The target is a TIGR04255 family protein from Micromonosporaceae.

Target sequence: MLDYYLVRPDNPDFAGPAGILVEEFVLDRDYSAVRLDSTGWTAGGSRWRGASTFSRGVRADAALRDRVVGANRQEVEFVYRHLGGGELPGEEVLRGHFDDGIRLPASAPLRLSPGRATPGFTETRLYRVLFTAGLDPDALTGLLGTWRMRPGQGGSSVLTGVVGTARRRVGADAFTWELRRIGAGAAWCLDLTADLAGDRDDAIGPLLRELATAARMAGLIPVTIERLR

Starting binder sequence: MLEKIRELKSETTDPDELKIVEELEKEYLKLKEKGNKELENHMDIFEEAVEAHKNGDIDKLIDKTFAAKYIVVRAEQ

Here is the predicted structure of the unmutated complex.
Amino acid sequence: MLDYYLVRPDNPDFAGPAGILVEEFVLDRDYSAVRLDSTGWTAGGSRWRGASTFSRGVRADAALRDRVVGANRQEVEFVYRHLGGGELPGEEVLRGHFDDGIRLPASAPLRLSPGRATPGFTETRLYRVLFTAGLDPDALTGLLGTWRMRPGQGGSSVLTGVVGTARRRVGADAFTWELRRIGAGAAWCLDLTADLAGDRDDAIGPLLRELATAARMAGLIPVTIERLR
Amino acid sequence: MLEKIRELKSETTDPDELKIVEELEKEYLKLKEKGNKELENHMDIFEEAVEAHKNGDIDKLIDKTFAAKYIVVRAEQ
Repeated sequence: MLDYYLVRPDNPDFAGPAGILVEEFVLDRDYSAVRLDSTGWTAGGSRWRGASTFSRGVRADAALRDRVVGANRQEVEFVYRHLGGGELPGEEVLRGHFDDGIRLPASAPLRLSPGRATPGFTETRLYRVLFTAGLDPDALTGLLGTWRMRPGQGGSSVLTGVVGTARRRVGADAFTWELRRIGAGAAWCLDLTADLAGDRDDAIGPLLRELATAARMAGLIPVTIERLR
Repeated sequence: MLEKIRELKSETTDPDELKIVEELEKEYLKLKEKGNKELENHMDIFEEAVEAHKNGDIDKLIDKTFAAKYIVVRAEQ
């Protein structure tokens, strides 16, 4: 499933979008992102083009970042038709328009030694999705509501920045995630603890994508996805 | 600063802490390649990471290392 953004024009006086950005994080077997692929389309243009330079810019430049809004495929289908593009191509066709992408992370993934499994489970893993700064307070409130998060446990400086915690069970597996502000607001992250009851880990990827999508629809832009433990 | 980070690396015996300090060193070097101005603008993150290690605060060391990673991504423009 691809990540969609609507792109506003350079001129802030224009209402509504002037283009589309489509991205995909390529995950390895550990569900760490190793590459970010992208393609884009501009109203009045006749073709999709690789967008890795623009995609990199969105993470680095707040002004460029303010021009992108997370969207679902149905919203993009409507906008694409309205802007004269016709029928939005299928996702395999869109993947055919990716350029060489962005290698991620910029350095080797950070991996720590495995911790003890949570009692009752055979394995416990930790994942971090890192996001850009700049989450609007109303959007944060909406995201906390979407996940039915409980307020973060306050306390030591180690725990500063946790704004909420949520849980879900998938079969015999248990998942807990925390939304956190990093570095006094330099970034945001989502920390996912996966407590696995057996040898299967196939629920992790879909959940990471679901959580990253919800954050993207709230205005956060994913930067990396890493398995930490 | 680089000497401080390398000193921490040489003093670190815990494998997890060593991986984090090595990652911090990598991000410092990447930022230094972008220029002294960019490095000076973000020196506090590295100072805080060194202080976190000194105090045994591994979670803060991880946080500052990830902040450095994000800053380097921004600087690669």

All structures and outcomes here are computed by a structure prediction model rather than measured, and real binding may differ.

## Design 1: D16T

Binder D16, in helix 2, lies against target L112 and S113, hydrogen bonds to the backbone and side chain of S113, and forms a salt bridge with target R229. With threonine here, the design ranks worse than the start, which remains the incumbent.

The model cannot place this binder with confidence, so the contacts of T16 are unknown. Threonine is uncharged, and losing the pairing with R229 is a likely cost.

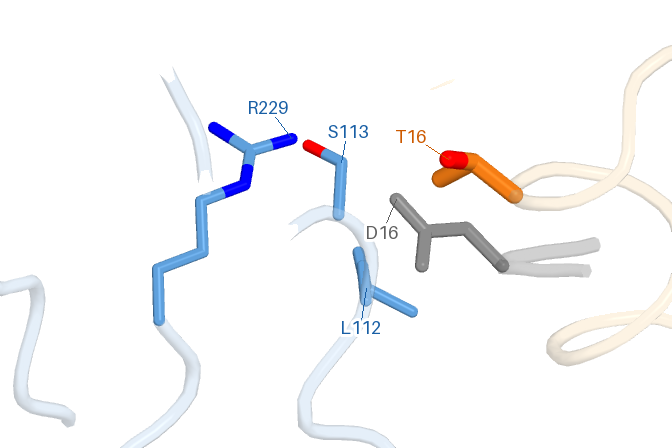
Binder D16T beside target L112, S113 and R229, with the old side chain in gray, the new one in orange and target residues in blue. In every panel, a dashed line is a polar contact in that particular model; the text counts only contacts that most of the models share.

## Design 2: H42F

Binder H42, in helix 3, has no consistent contact with the target. Changing it to phenylalanine is predicted to boost binding greatly, and this design becomes the incumbent.

F42 makes no lasting contact either, but the interface shifts. Binder K19 and I62 now lie against target L112, binder F66 trades target L110 for L130, and binder R74 leaves target A60. Phenylalanine may alter how the binder's helices settle together, though no direct contact explains the gain.

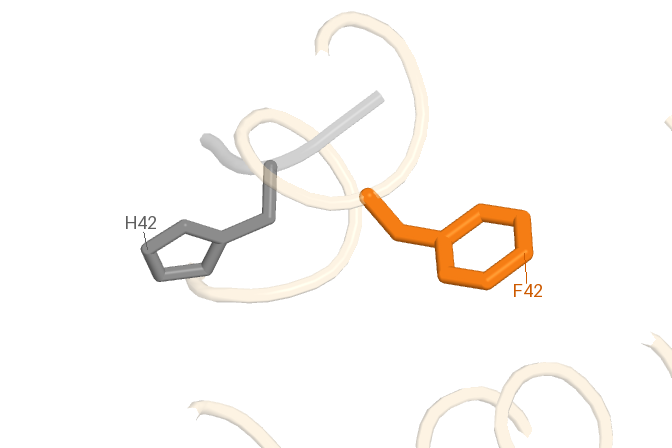
Binder H42F, with no target residue near enough to be drawn.

## Design 3: D57N

This edit removes the charge from binder D57, a loop residue that does not engage the target. Predicted binding is essentially unchanged, and the incumbent stays.

N57 also finds no partner, which probably explains the tolerance. Binder Q77 loses its contact with target A60 at no evident cost.

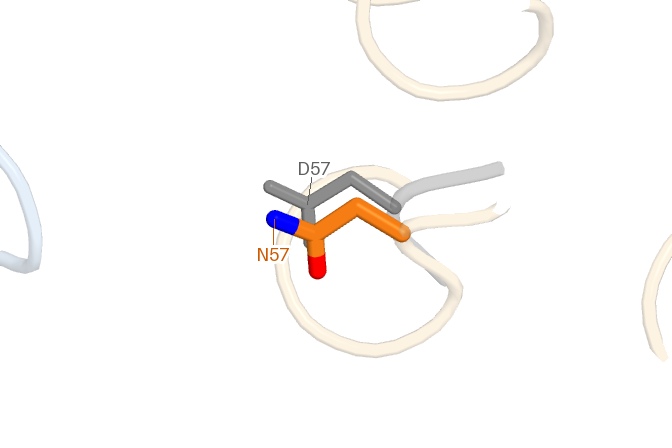
Binder D57N, with no target residue in drawing range.

## Design 4: P15E

Glutamate replaces binder P15, a helix 2 residue without a stable target contact. The design ranks about level with the incumbent and is not kept.

E15 only grazes target S113, apparently too lightly to matter.

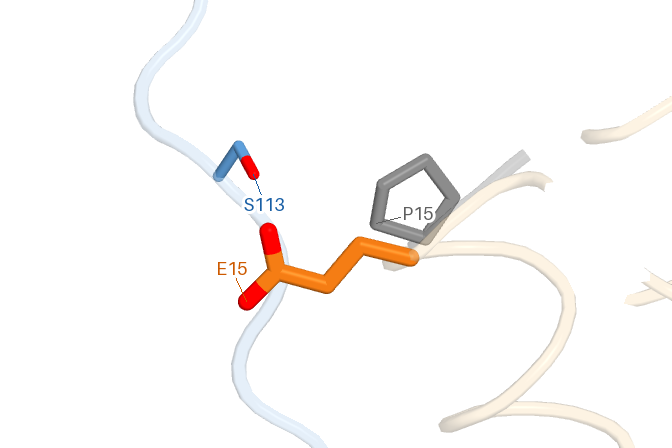
Binder P15E next to target S113.

## Design 5: D63Q and Y70W

Both edits fall in binder helix 4. D63 forms salt bridges with target R128 and R180 and touches I182, while Y70 rests on target T132 and A187. Together the edits sharply reduce predicted binding, and both are discarded.

No reliable binding pose emerges. Glutamine gives up the charge that complements the two arginines, and tryptophan may be too bulky for the tyrosine's site. Either or both could be responsible.

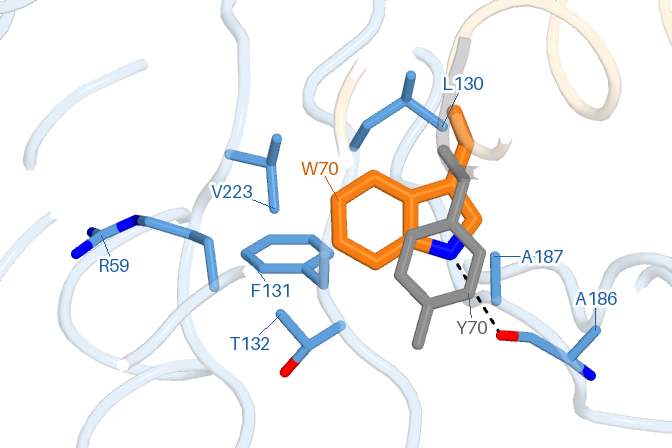
Binder Y70W among target R59, L130, F131, T132, A186, A187 and V223.

## Design 6: E76D

Binder E76, in the C-terminal loop, leans on target R56. Shortening it to aspartate leaves the ranking about the same, so the incumbent is retained.

D76 still touches R56, suggesting that either acidic side chain has enough reach.

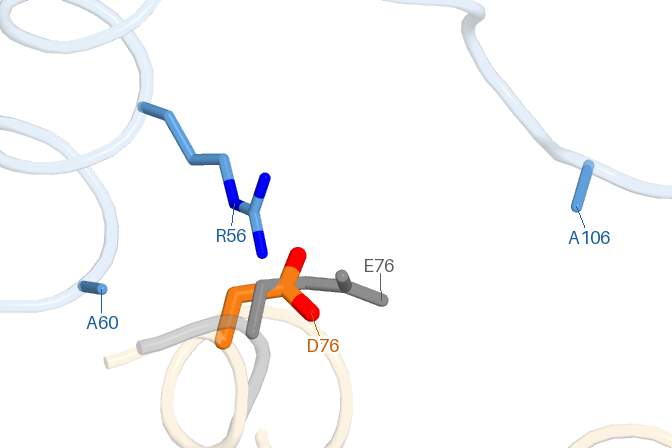
Binder E76D with target R56, A60 and A106.

## Design 7: A67L

Binder A67, in helix 4, only just reaches target I182 and G183. With leucine in its place, the design ranks better and takes over as incumbent.

L67 packs against both residues. Binder Y70 also gains a hydrogen bond to the backbone of target A133, and binder V73 meets target L104. The larger nonpolar side chain probably fills space that alanine leaves open beside I182, burying more hydrophobic surface.

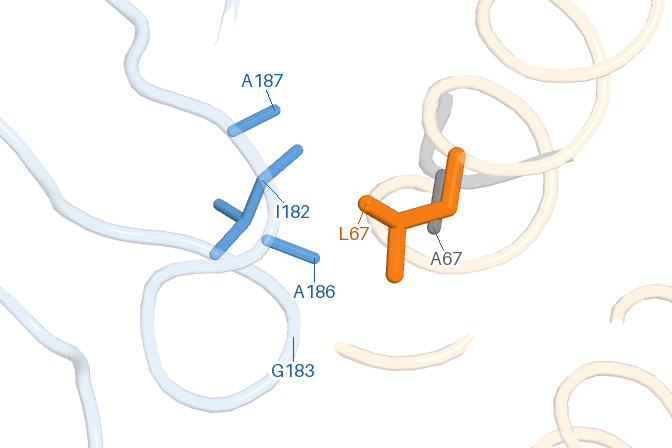
Binder A67L facing target I182, G183, A186 and A187.

## Design 8: F66L

The ring of binder F66, in helix 4, sits against target R128, L130, E226 and L228. Substituting leucine is predicted to diminish binding severely, and the incumbent keeps F66.

L66 touches R128 and target I182 but misses the ring's other partners. Binder D63 loses I182, and helix 2 rearranges its contacts with target A106, S107 and L110. Hydrophobicity alone seems insufficient: a broad, flat ring can span this patch of target strands in a way that a shorter, branched side chain cannot.

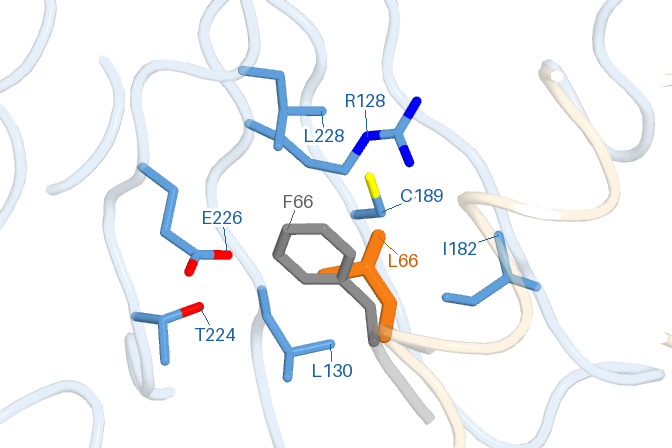
Binder F66L amid target residues including R128, L130, I182, E226 and L228.

## Design 9: P15E and E27S

In binder helix 2, P15 has no regular target partner, while E27 hydrogen bonds to target S107. Predicted binding is improved by the pair of edits, and both pass into the new incumbent.

E15 brushes target S113, and S27 holds no stable contact. Binder Y70 now lies against target R59 and hydrogen bonds to its backbone. Meanwhile, binder K30 and K69 lose hydrogen bonds to target A106 and S107 respectively, binder L67 leaves target G183, and binder K34 approaches the similarly charged target R56.

P15E alone is neutral in design 4, which hints at E27S or the combination, but that comparison uses an earlier incumbent. Releasing the S107 loop may let Y70 seat better, although these mixed changes give no clear explanation.

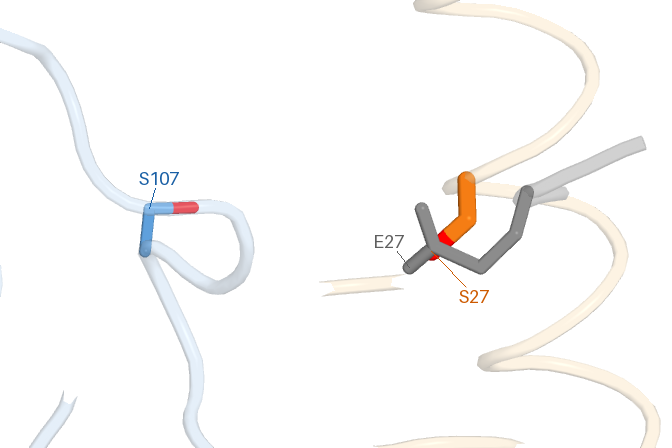
Binder E27S near target S107.

## Design 10: F66Y and V73P

Binder F66 covers target R128, L130, E226 and L228. Farther along helix 4, binder V73 touches target L104 and V223, and its backbone hydrogen bonds to target R56. The doubly edited design ranks worse, leaving the incumbent in place.

Y66 keeps the ring's contacts and adds a hydrogen bond to E226, whereas P73 disengages from the target. Binder K69 loses its salt bridge with E226, and binder Y70 switches its hydrogen bond from target R59 to E226. Proline may distort the end of the helix, or the added hydroxyl may upset the polar network around E226. This design cannot separate the two.

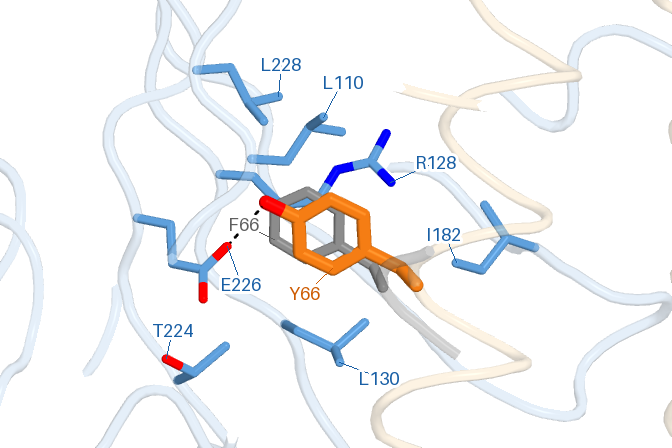
Binder F66Y with nearby target residues, including R128, L130, E226 and L228.

## Design 11: L67A and Y70G

These edits shrink two helix 4 side chains. Binder L67 touches target I182, and binder Y70 lies across target R59, T132, A187 and V223 while hydrogen bonding to the R59 backbone. Predicted binding is greatly reduced, and neither edit is kept.

A67 merely skims target I182 and G183, as G70 does target L130. Binder V73 also loses its hold on target R56 and L104. Lost packing is the likely cause, and glycine may also loosen the helix. L67A undoes the favorable edit of design 7, so the drop cannot be assigned to Y70G alone.

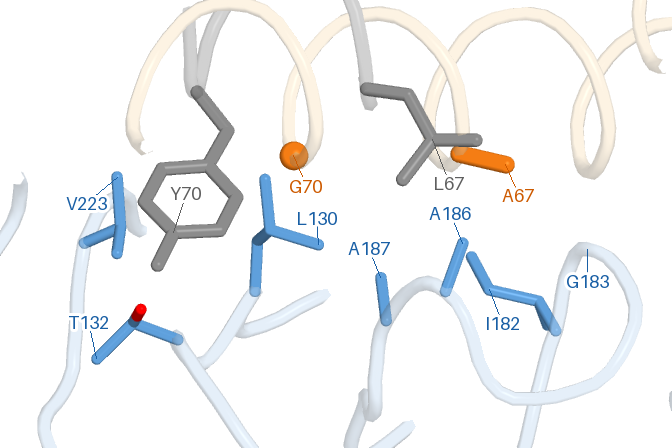
Binder Y70G and L67A opposite target L130, T132, I182, G183, A186, A187 and V223.

## Design 12: E23L

Binder E23, in helix 2, rests against target L110. Leucine here makes no appreciable difference to predicted binding, and the incumbent stands.

L23 keeps that contact, suggesting that it depends on the side chain's carbons more than its charge. Elsewhere, binder I20 leaves target L112 and binder V73 loses its hydrogen bond to target R56, while binder K34 moves away from that arginine's charge. These changes may offset one another.

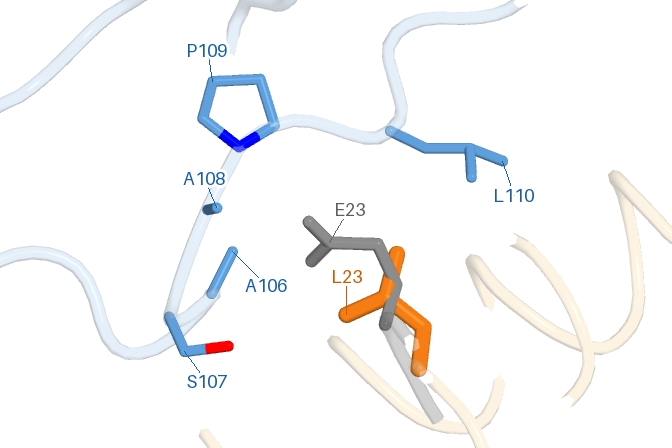
Binder E23L along the target loop from A106 to L110.

## Design 13: K26T

Threonine replaces binder K26, which makes only glancing contact with target A108 from helix 2. The ranking is effectively unchanged, and the edit is not carried forward.

T26 is just as loosely associated with target A106 and S107, so neither side chain appears to contribute much.

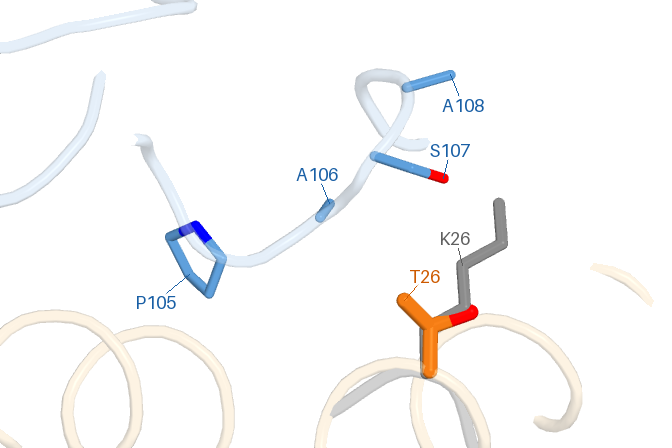
Binder K26T beside target P105, A106, S107 and A108.

## Design 14: K19Y

Binder K19, in helix 2, hydrogen bonds to the backbone of target R111 and lies against L112. Tyrosine at this position is predicted to diminish binding, so the incumbent retains lysine.

Y19 spreads over target L110, R111 and L112, and its hydrogen bond moves to the backbone of target P109. The wider contact does not pay off, perhaps because a flexible, charged lysine suits this loop's backbone better than a rigid ring does.

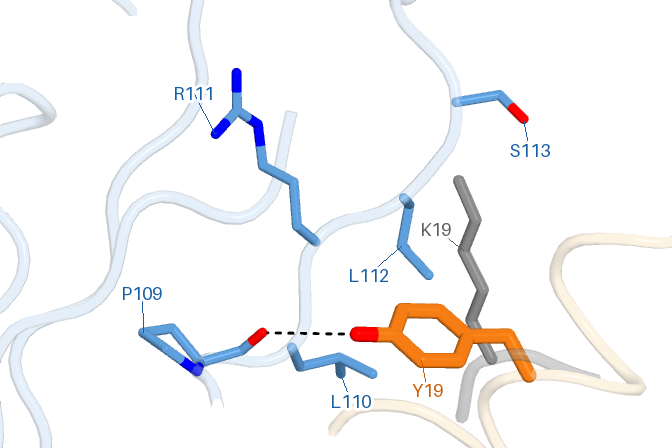
Binder K19Y against the target loop from P109 to S113.

## Design 15: F66D

This edit puts aspartate where binder F66 meets target R128, L130, E226 and L228. The design ranks worse than the incumbent and is set aside.

D66 forms a salt bridge with R128 and still touches L130, but it loses L228 and brings its negative charge close to E226. Binder I20 also loses target L110. The salt bridge may partly compensate for the missing ring, which would fit the larger drop with leucine, although that edit is compared with a different incumbent.

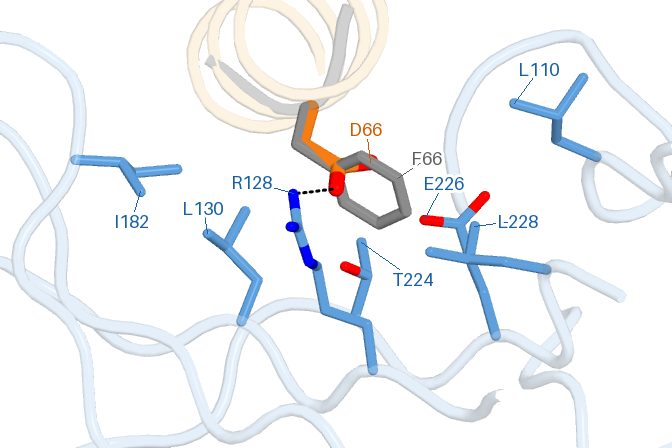
Binder F66D surrounded by target residues including R128, L130, E226 and L228.

## The final design and what the target wants

Design 9 is the best overall. It carries P15E, E27S, H42F and A67L, ranks far better than the start, and has a confidently predicted interface.

Final binder sequence: MLEKIRELKSETTDEDELKIVEELEKSYLKLKEKGNKELENFMDIFEEAVEAHKNGDIDKLIDKTFLAKYIVVRAEQ

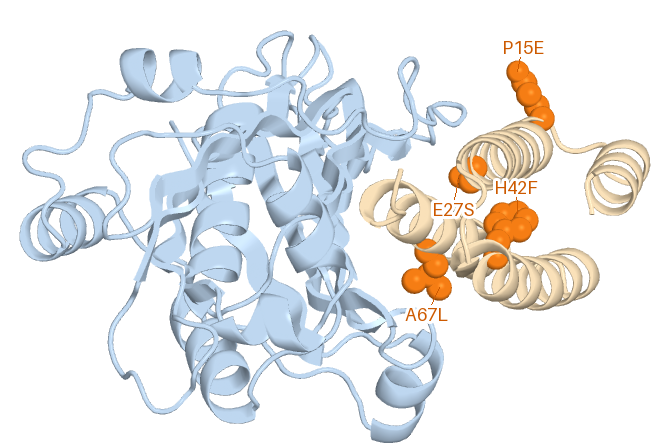
The whole final complex, with the target in pale blue, the binder in pale orange and side chains that differ from the start as orange spheres.

The predictions favor a binder whose helix 4 lays large side chains across the target's strands. Binder position 66 does best with phenylalanine over target R128, L130, E226 and L228, and position 67 prefers leucine to alanine beside target I182. Also worth keeping are binder D63, paired with target R128 and R180, binder Y70 on target R59, T132, A187 and V223, and binder V73 on target L104 and V223, though these are tested only in paired edits. Binder K69 supplies a positive charge opposite target E226 but is never edited.

In binder helix 2, the predictions favor an acidic D16 for target S113 and R229, and lysine at 19 for the backbone of target R111. Away from the interface, binder F42 is strongly preferred to histidine, possibly through its effect on the fold. Binder E15 and S27 help as a pair, while positions 23, 26, 57 and 76 tolerate the edits tried.

The binder edits to avoid, by these predictions, are leucine or aspartate at 66, threonine at 16 and tyrosine at 19, along with the pairs D63Q with Y70W, F66Y with V73P, and L67A with Y70G.